# Editing a minibinder against the E9imm peptide

The starting design is a helical minibinder of 77 residues, set against the E9imm peptide from Streptomycetaceae. Structures and binding changes alike come from computer prediction, not from lab measurement.

Target sequence: MVMAREAAVSMVQRIMDADRVNDAEIDRLLTALGAGLGCPSGYVSDLIFWPKGPSPTAAEVVDQALEYRPFAL

Starting binder: ESLKDRVIKLFEKYAELGGGGASKFILIELSNEFGISAEEFEELVKEILEENPDLDKIEKLRYKHMVRVYKRFIKSQ

A model of the two together, with the target as the first chain:
Amino acid sequence: MVMAREAAVSMVQRIMDADRVNDAEIDRLLTALGAGLGCPSGYVSDLIFWPKGPSPTAAEVVDQALEYRPFAL
Amino acid sequence: ESLKDRVIKLFEKYAELGGGGASKFILIELSNEFGISAEEFEELVKEILEENPDLDKIEKLRYKHMVRVYKRFIKSQ
């Protein structure tokens, strides 16, 4: 992992607060999160925009992304 | 049923279901079932957001973000 958890939480929070952040910056943040957390960027965006249940906090999004498993058992 | 209404229903469907792959399924439906161009989708989203100013932040971001993702998806086809 090349990204500190606290930095990832801050980046997710910026996306969630993004009425002041343009769409291109959101895309860059999602791409960086995917690379830094070791999961597809679409997985991170689905956790944020399309959660299964109540809306998560930024910390919960990061923690869920870190649990990404390409091989589910 | 108008294309705008179909887009709204599509987003409402996946907002209820949630889960991994939701954005990918939306992209496939927009391109394969609706046959909507990236430019048409962008214009529809602008209209939806203008007509529904009381949507919360995440709801508005879903639409705006999906426009960007759809443009990339169409270009990659």

The binder surrounds target Trp50 with Phe11, Tyr14, Ala22, Ile26, Arg62 and Met66, and its Gly19 forms a backbone hydrogen bond with the same residue. At the start of helix 2, binder residues 21 to 23 hydrogen-bond to target Asp46. Along helix 4, binder Ile58, Leu61, Arg62 and His65 cover target Phe49, while binder Arg68 and Arg72 form salt bridges with target Asp27.

Each round edits the best binder so far, called the parent sequence.

## Round 1

What do A15V, I26W, L61W and R72H do together?

They are predicted to destabilize the complex and are dropped. In the parent sequence, Ile26 meets target Trp50, Leu61 meets target Ala18 and Phe49, and Arg72 pairs with target Asp27. Two new tryptophans may crowd these sites, but the variant has no reliable pose in which to check.

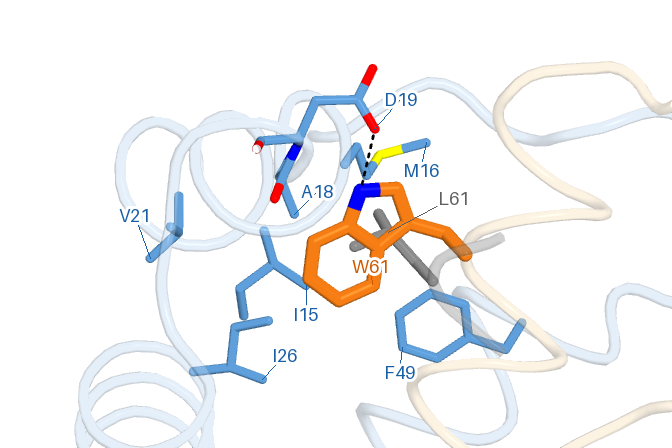
L61W near target Ala18, Ile26 and Phe49, with the old side chain gray, the new one orange and target residues blue. Only one of the repeated predictions is pictured each time, with dashes for its possible hydrogen bonds; a bond that most other predictions lack is treated as absent in the text.

## Round 2

How does the binder fare with F11W, Y14M and S23W?

It scores below the parent sequence, which stays. Binder Phe11 and Tyr14 originally rest against target Trp50, and binder Ser23 bonds to target Asp46. Disturbing both sites at once could be the cost, though the new arrangement is too uncertain to read.

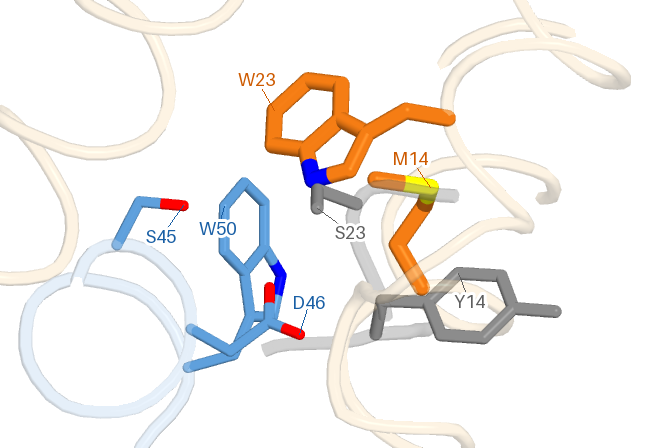
S23W and Y14M with target Ser45, Asp46 and Trp50.

## Round 3

What follows from S23T, L55F and K64G?

The variant scores about level and is not kept. Threonine, which has a hydroxyl like serine, preserves the bonds to target Asp46. Binder position 55 has no steady contact either way, and Gly64 gives up only a faint touch on target Asp23. Binder His65 gains packing against target Leu30 and binder Arg68 a salt bridge to target Asp23, without net benefit.

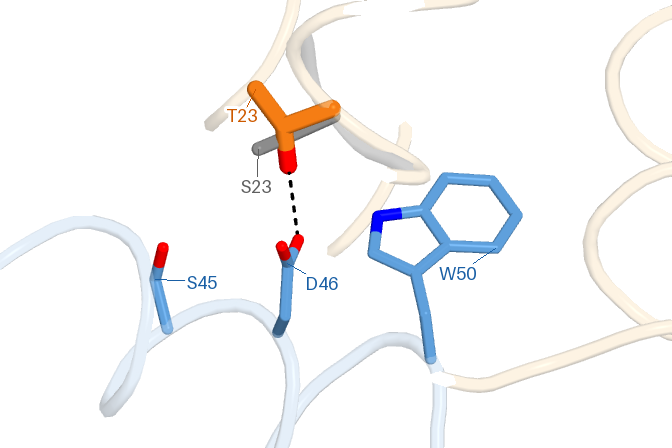
S23T beside target Ser45, Asp46 and Trp50.

## Round 4

What if S23T comes with I26V and M66N?

Predicted stability hardly moves, so the parent sequence stands. Binder Thr23 adds a hydrogen bond to target Trp50, and the smaller Val26 still reaches that residue, but polar Asn66 nearly loses it. Binder Arg68 again pairs with target Asp23. Gains and losses may cancel.

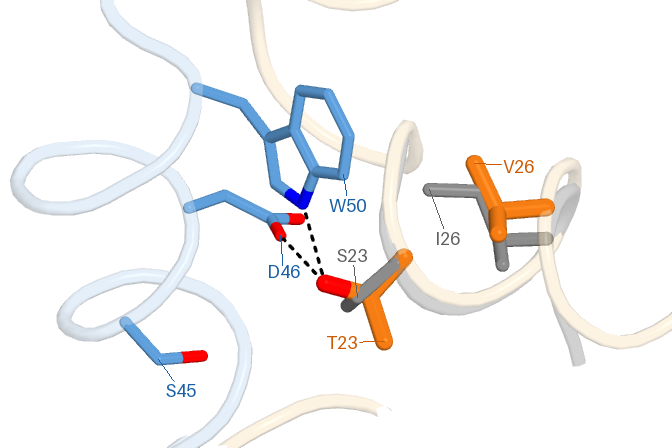
S23T and I26V near target Asp46 and Trp50.

## Round 5

Where do E1Q, A22Q, S23T and I36L leave the design?

It scores much as before, and the edits are set aside. Binder Gln22 keeps alanine's contacts with target Asp46 and Trp50, while binder Thr23 retains only its side-chain bond to that aspartate. Binder positions 1 and 36 make no lasting contact, and the bridge from binder Arg68 to target Asp23 reappears.

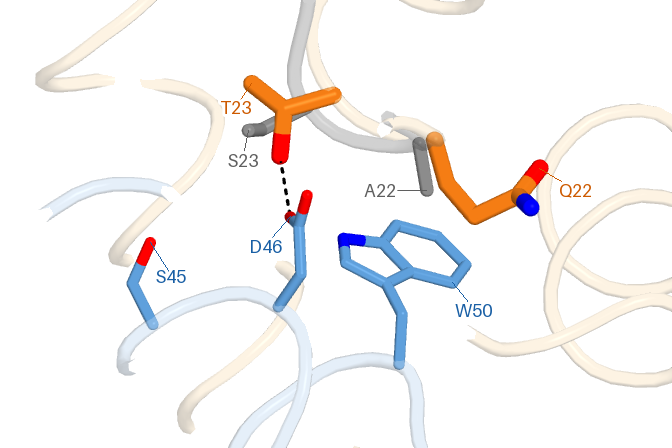
S23T and A22Q with target Ser45, Asp46 and Trp50.

## Round 6

How do I26K, L61Y and K64V affect the complex?

The prediction is that they destabilize it, and they are discarded. No dependable pose emerges. Lysine puts a charge where binder Ile26 lay against target Trp50, and tyrosine adds bulk where binder Leu61 met target Ala18 and Phe49. Either could suit these nonpolar surfaces poorly.

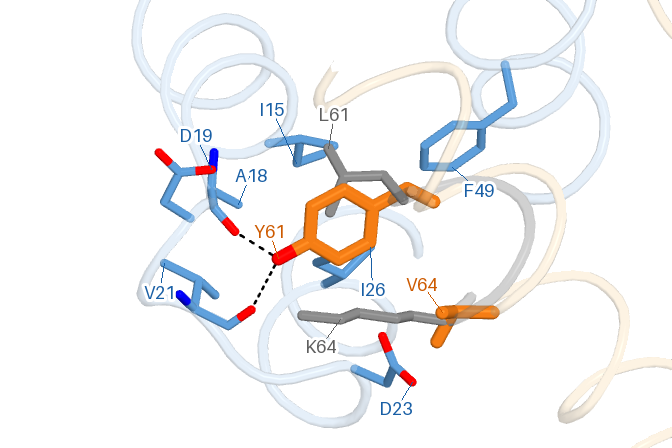
L61Y and K64V near target Ala18, Asp23 and Phe49.

## Round 7

What comes of A22T, I26V and I58M?

This variant scores above the parent sequence and replaces it. Binder Thr22 and Val26 maintain the packing on target Trp50, and Thr22 keeps the backbone bond to target Asp46. Where binder Ile58 met only target Phe49, the longer, flexible methionine also reaches target Met16 and Ile48. That wider nonpolar contact is a plausible cause, although I58M is not tested alone.

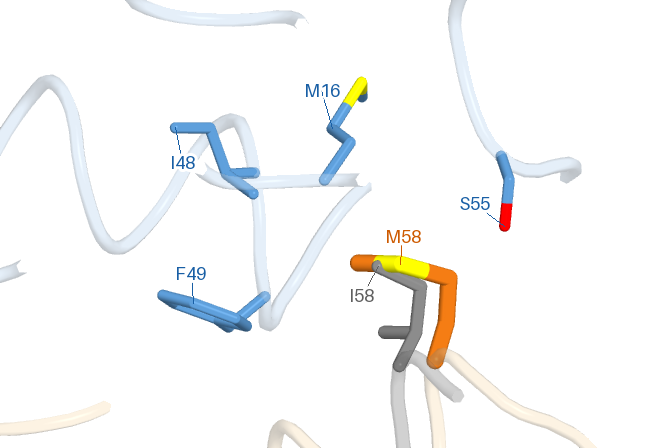
I58M among target Met16, Ile48 and Phe49.

## Round 8

What is the effect of K9N, S23T and E33N?

The prediction is essentially unchanged, and none is carried forward. Binder positions 9 and 33 have no steady partner on the target. Binder Thr23 keeps the bonds to target Asp46 and adds one to target Trp50, so an extra hydrogen bond need not mean a better design.

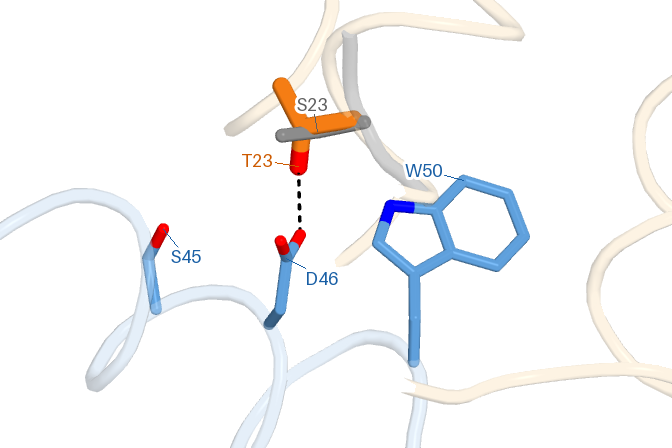
S23T next to target Ser45, Asp46 and Trp50.

## Round 9

How does a variant with L17D, G21K, T22I and S23I compare?

It roughly ties with the parent sequence, which is retained. Binder Lys21 loses glycine's backbone bond to target Asp46, but both isoleucines keep theirs. Binder Ile23 trades the hydroxyl bond for packing on target Ser45, Asp46 and Trp50, which may compensate. Binder position 17 still only grazes target Lys52.

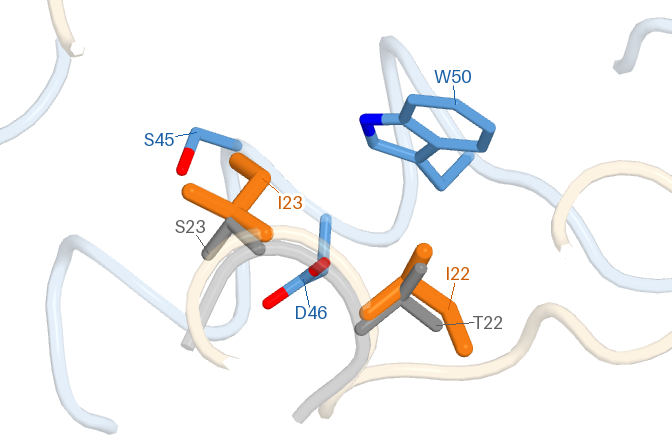
S23I and T22I beside target Ser45, Asp46 and Trp50.

## Round 10

What happens with Y14W, L17Y, R62K and H65S?

The design scores far below the parent sequence and is rejected. The edited positions keep their contacts, and binder Ser65 even adds a hydrogen bond to target Trp50. The losses lie elsewhere: binder Val26 leaves target Trp50, binder Met58 leaves target Ile48, and binder Arg68 loses its bridge to target Asp27. Reshaping the side chains around the target's aromatic pair may shift the wider fit.

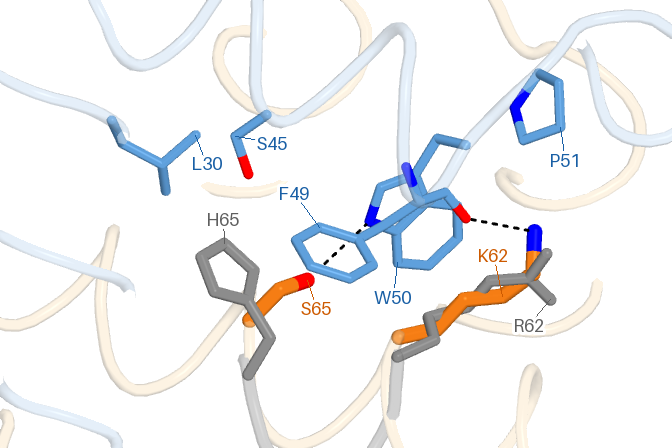
R62K and H65S with target Leu30, Phe49 and Trp50.

## Round 11

What do G18I, V26L and R68N bring?

They are predicted to destabilize the complex, so the parent sequence stays. Neutral Asn68 on the binder hydrogen-bonds to target Asp23 but cannot replace arginine's salt bridge to target Asp27. Binder Leu26 holds target Trp50 and binder Ser23 gains packing there, yet binder Gly19 and Thr22 lose their backbone bonds, and Thr22 its packing too. A branched residue at 18 may distort the glycine-rich loop.

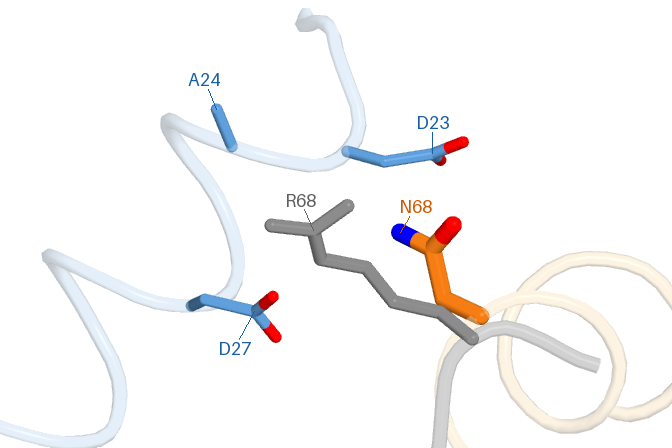
R68N near target Asp23, Ala24 and Asp27.

## Round 12

How does the design respond to A15T, G20Y, T22F and V26I?

It scores below the parent sequence and goes no further. Binder Tyr20 gains packing on target Tyr43 and Asp46, but binder Phe22 and Ser23 lose their backbone bonds to that aspartate. Binder positions 15 and 22 also retreat from target Trp50, while position 26 stays on it. The new rings may be too bulky for helix 2 to seat closely.

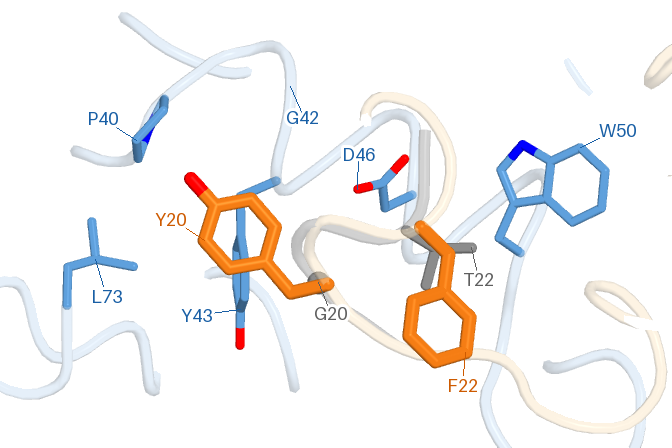
G20Y and T22F with target Tyr43, Asp46 and Trp50.

## Round 13

What about L17V, G20L and V26I?

The result is about even, and the edits are not adopted. Binder Leu20 lies against target Tyr43 and Leu47, where glycine offered little, and binder positions 17 and 26 behave as before. A salt bridge from binder Lys57 to target Asp17 disappears, perhaps offsetting the added packing.

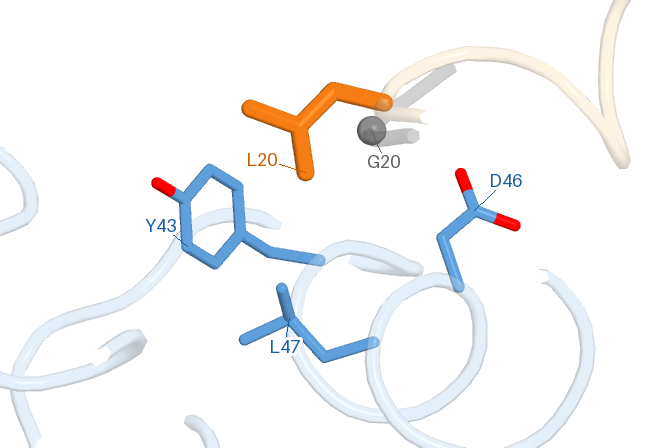
G20L beside target Tyr43, Asp46 and Leu47.

## Round 14

Where do G20P, E33N and H65L take the design?

Together they are predicted to stabilize the complex, and all enter the parent sequence. Binder Pro20 turns a glancing contact with target Tyr43 into packing and may stiffen the loop. Binder Leu65 meets target Phe49 as histidine did, but offers the ring a less polar surface. Binder Asn33 has no steady contact. The share due to each edit is unknown.

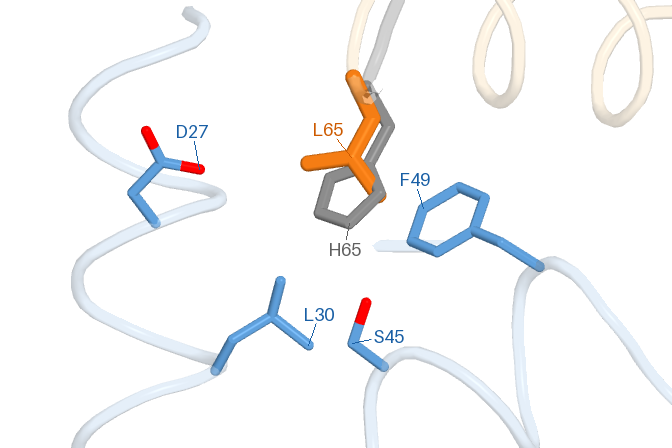
H65L near target Leu30 and Phe49.

## Round 15

What results from G18W, S23Y and R68N?

The variant scores far below the parent sequence and is dropped. It cannot be placed on the target with confidence. The edits remove binder Arg68, which bridged to target Asp23 and Asp27, and put large rings where binder Gly18 skirted target Trp50 and binder Ser23 bonded to target Asp46. Lost charge pairing and crowding are both plausible causes.

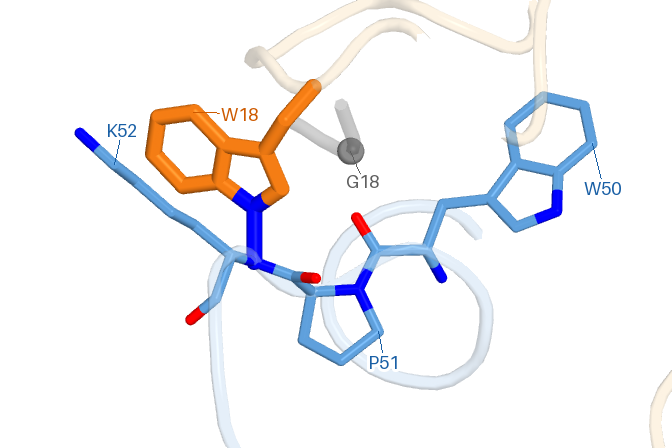
G18W with target Trp50, Pro51 and Lys52.

## Round 16

How do L17I, S31K, D56S and F73W play out?

The set scores above the parent sequence and is carried forward. Binder Ile17 merely brushes target Lys52, as leucine did, and the other edited sites make no steady contact. Elsewhere, binder Lys57 gains packing on target Ala18 and binder Lys64 a salt bridge to target Asp23. The edited residues' own contacts do not explain the gain, which may be indirect.

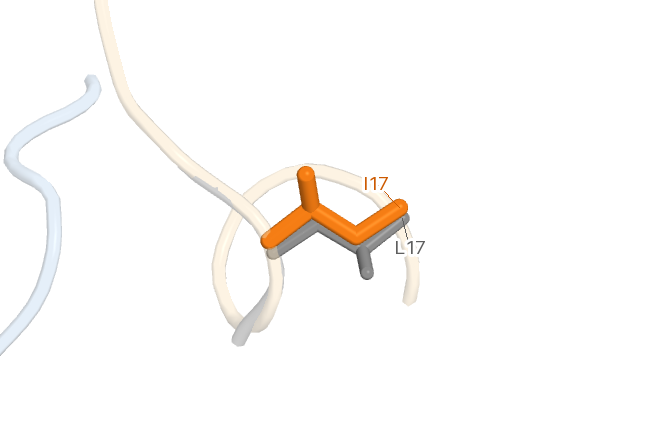
L17I, with no target residue near enough to be drawn.

## Round 17

What do K9N, K60R and M66V do?

A less stable complex is predicted, and the parent sequence holds. Binder positions 9 and 60 have no steady target partner. Short Val66 scarcely reaches target Trp50, and binder Ser23 gains packing there while losing its backbone bond to target Asp46. Weaker packing at 66 may contribute, but round 4 tolerates a similar loss, so it is unlikely to be the whole explanation.

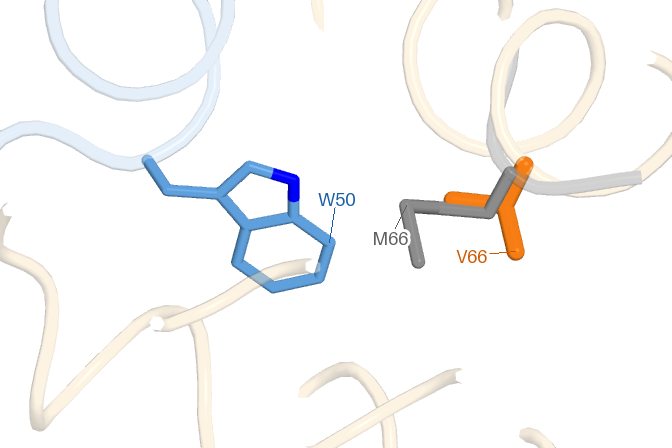
M66V beside target Trp50.

## Round 18

How does the binder do with S23A, M58R, R62K and M66I?

It scores below the parent sequence, and the edits are left behind. Binder Ala23 lacks the hydroxyl that bonded to target Asp46, and binder Arg58 swaps target Ile48 for Met16, bringing charge to a nonpolar patch. Binder Lys62 and Ile66 preserve their positions' contacts. However, binder Thr22 loses its backbone bond, and binder Lys57 and Leu61 leave target Ala18. These losses may add up.

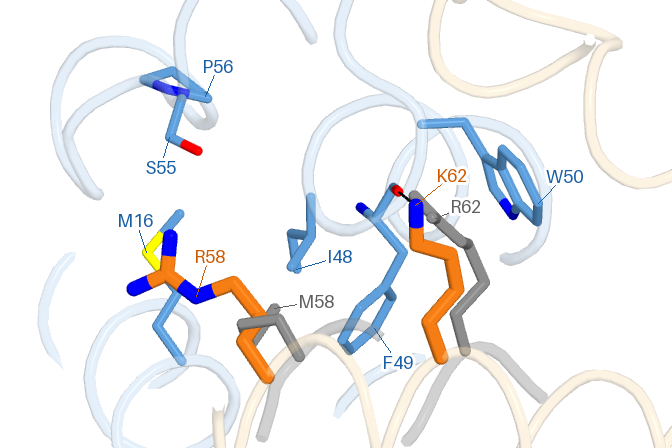
M58R and R62K near target Met16, Ile48, Phe49 and Trp50.

## The resulting design

The best design comes from round 16 and scores far above the start, with a confidently predicted interface. It carries A22T, I26V and I58M from round 7, G20P, E33N and H65L from round 14, and L17I, S31K, D56S and F73W from round 16.

Final binder: ESLKDRVIKLFEKYAEIGGPGTSKFVLIELKNNFGISAEEFEELVKEILEENPDLSKMEKLRYKLMVRVYKRWIKSQ

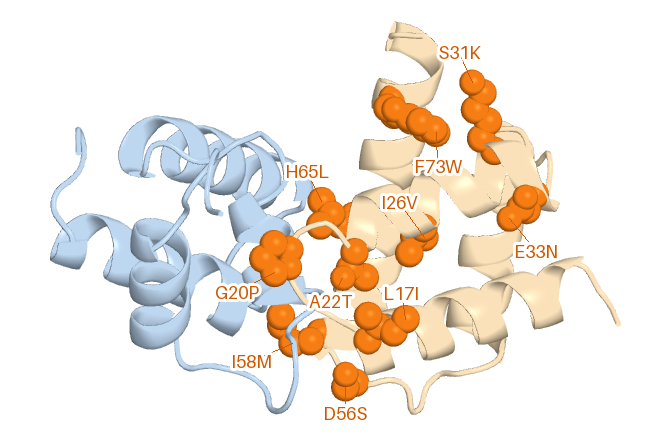
The whole final complex, with the target pale blue, the binder pale orange and side chains that differ from the start as orange spheres.

## What this target wants from a binder

The predictions favor a close, mostly nonpolar fit around target Phe49 and Trp50. Binder Phe11, Tyr14, Ala15, Thr22, Val26 and Met66 enclose the tryptophan, while binder Met58, Leu61 and Leu65 cover the phenylalanine and its neighbours with medium-sized hydrophobic side chains. Binder Arg62 spans both rings and bonds to the backbone of target Phe49.

They also favor a binder loop whose backbone can bond to target Trp50 and Asp46, with glycine at 18 and 19, proline at 20 against target Tyr43, and modest side chains at 22 and 23. The target's acidic Asp23 and Asp27 are matched by positive charges at binder positions 64, 68 and 72.

The predictions disfavor sets that put aromatic rings at binder positions 22, 23 or 61, tryptophan or lysine at 26, or lysine at 62, and sets that replace binder Gly18 and Arg68. Because every round combines edits, these are patterns across variants rather than rules proven for single residues.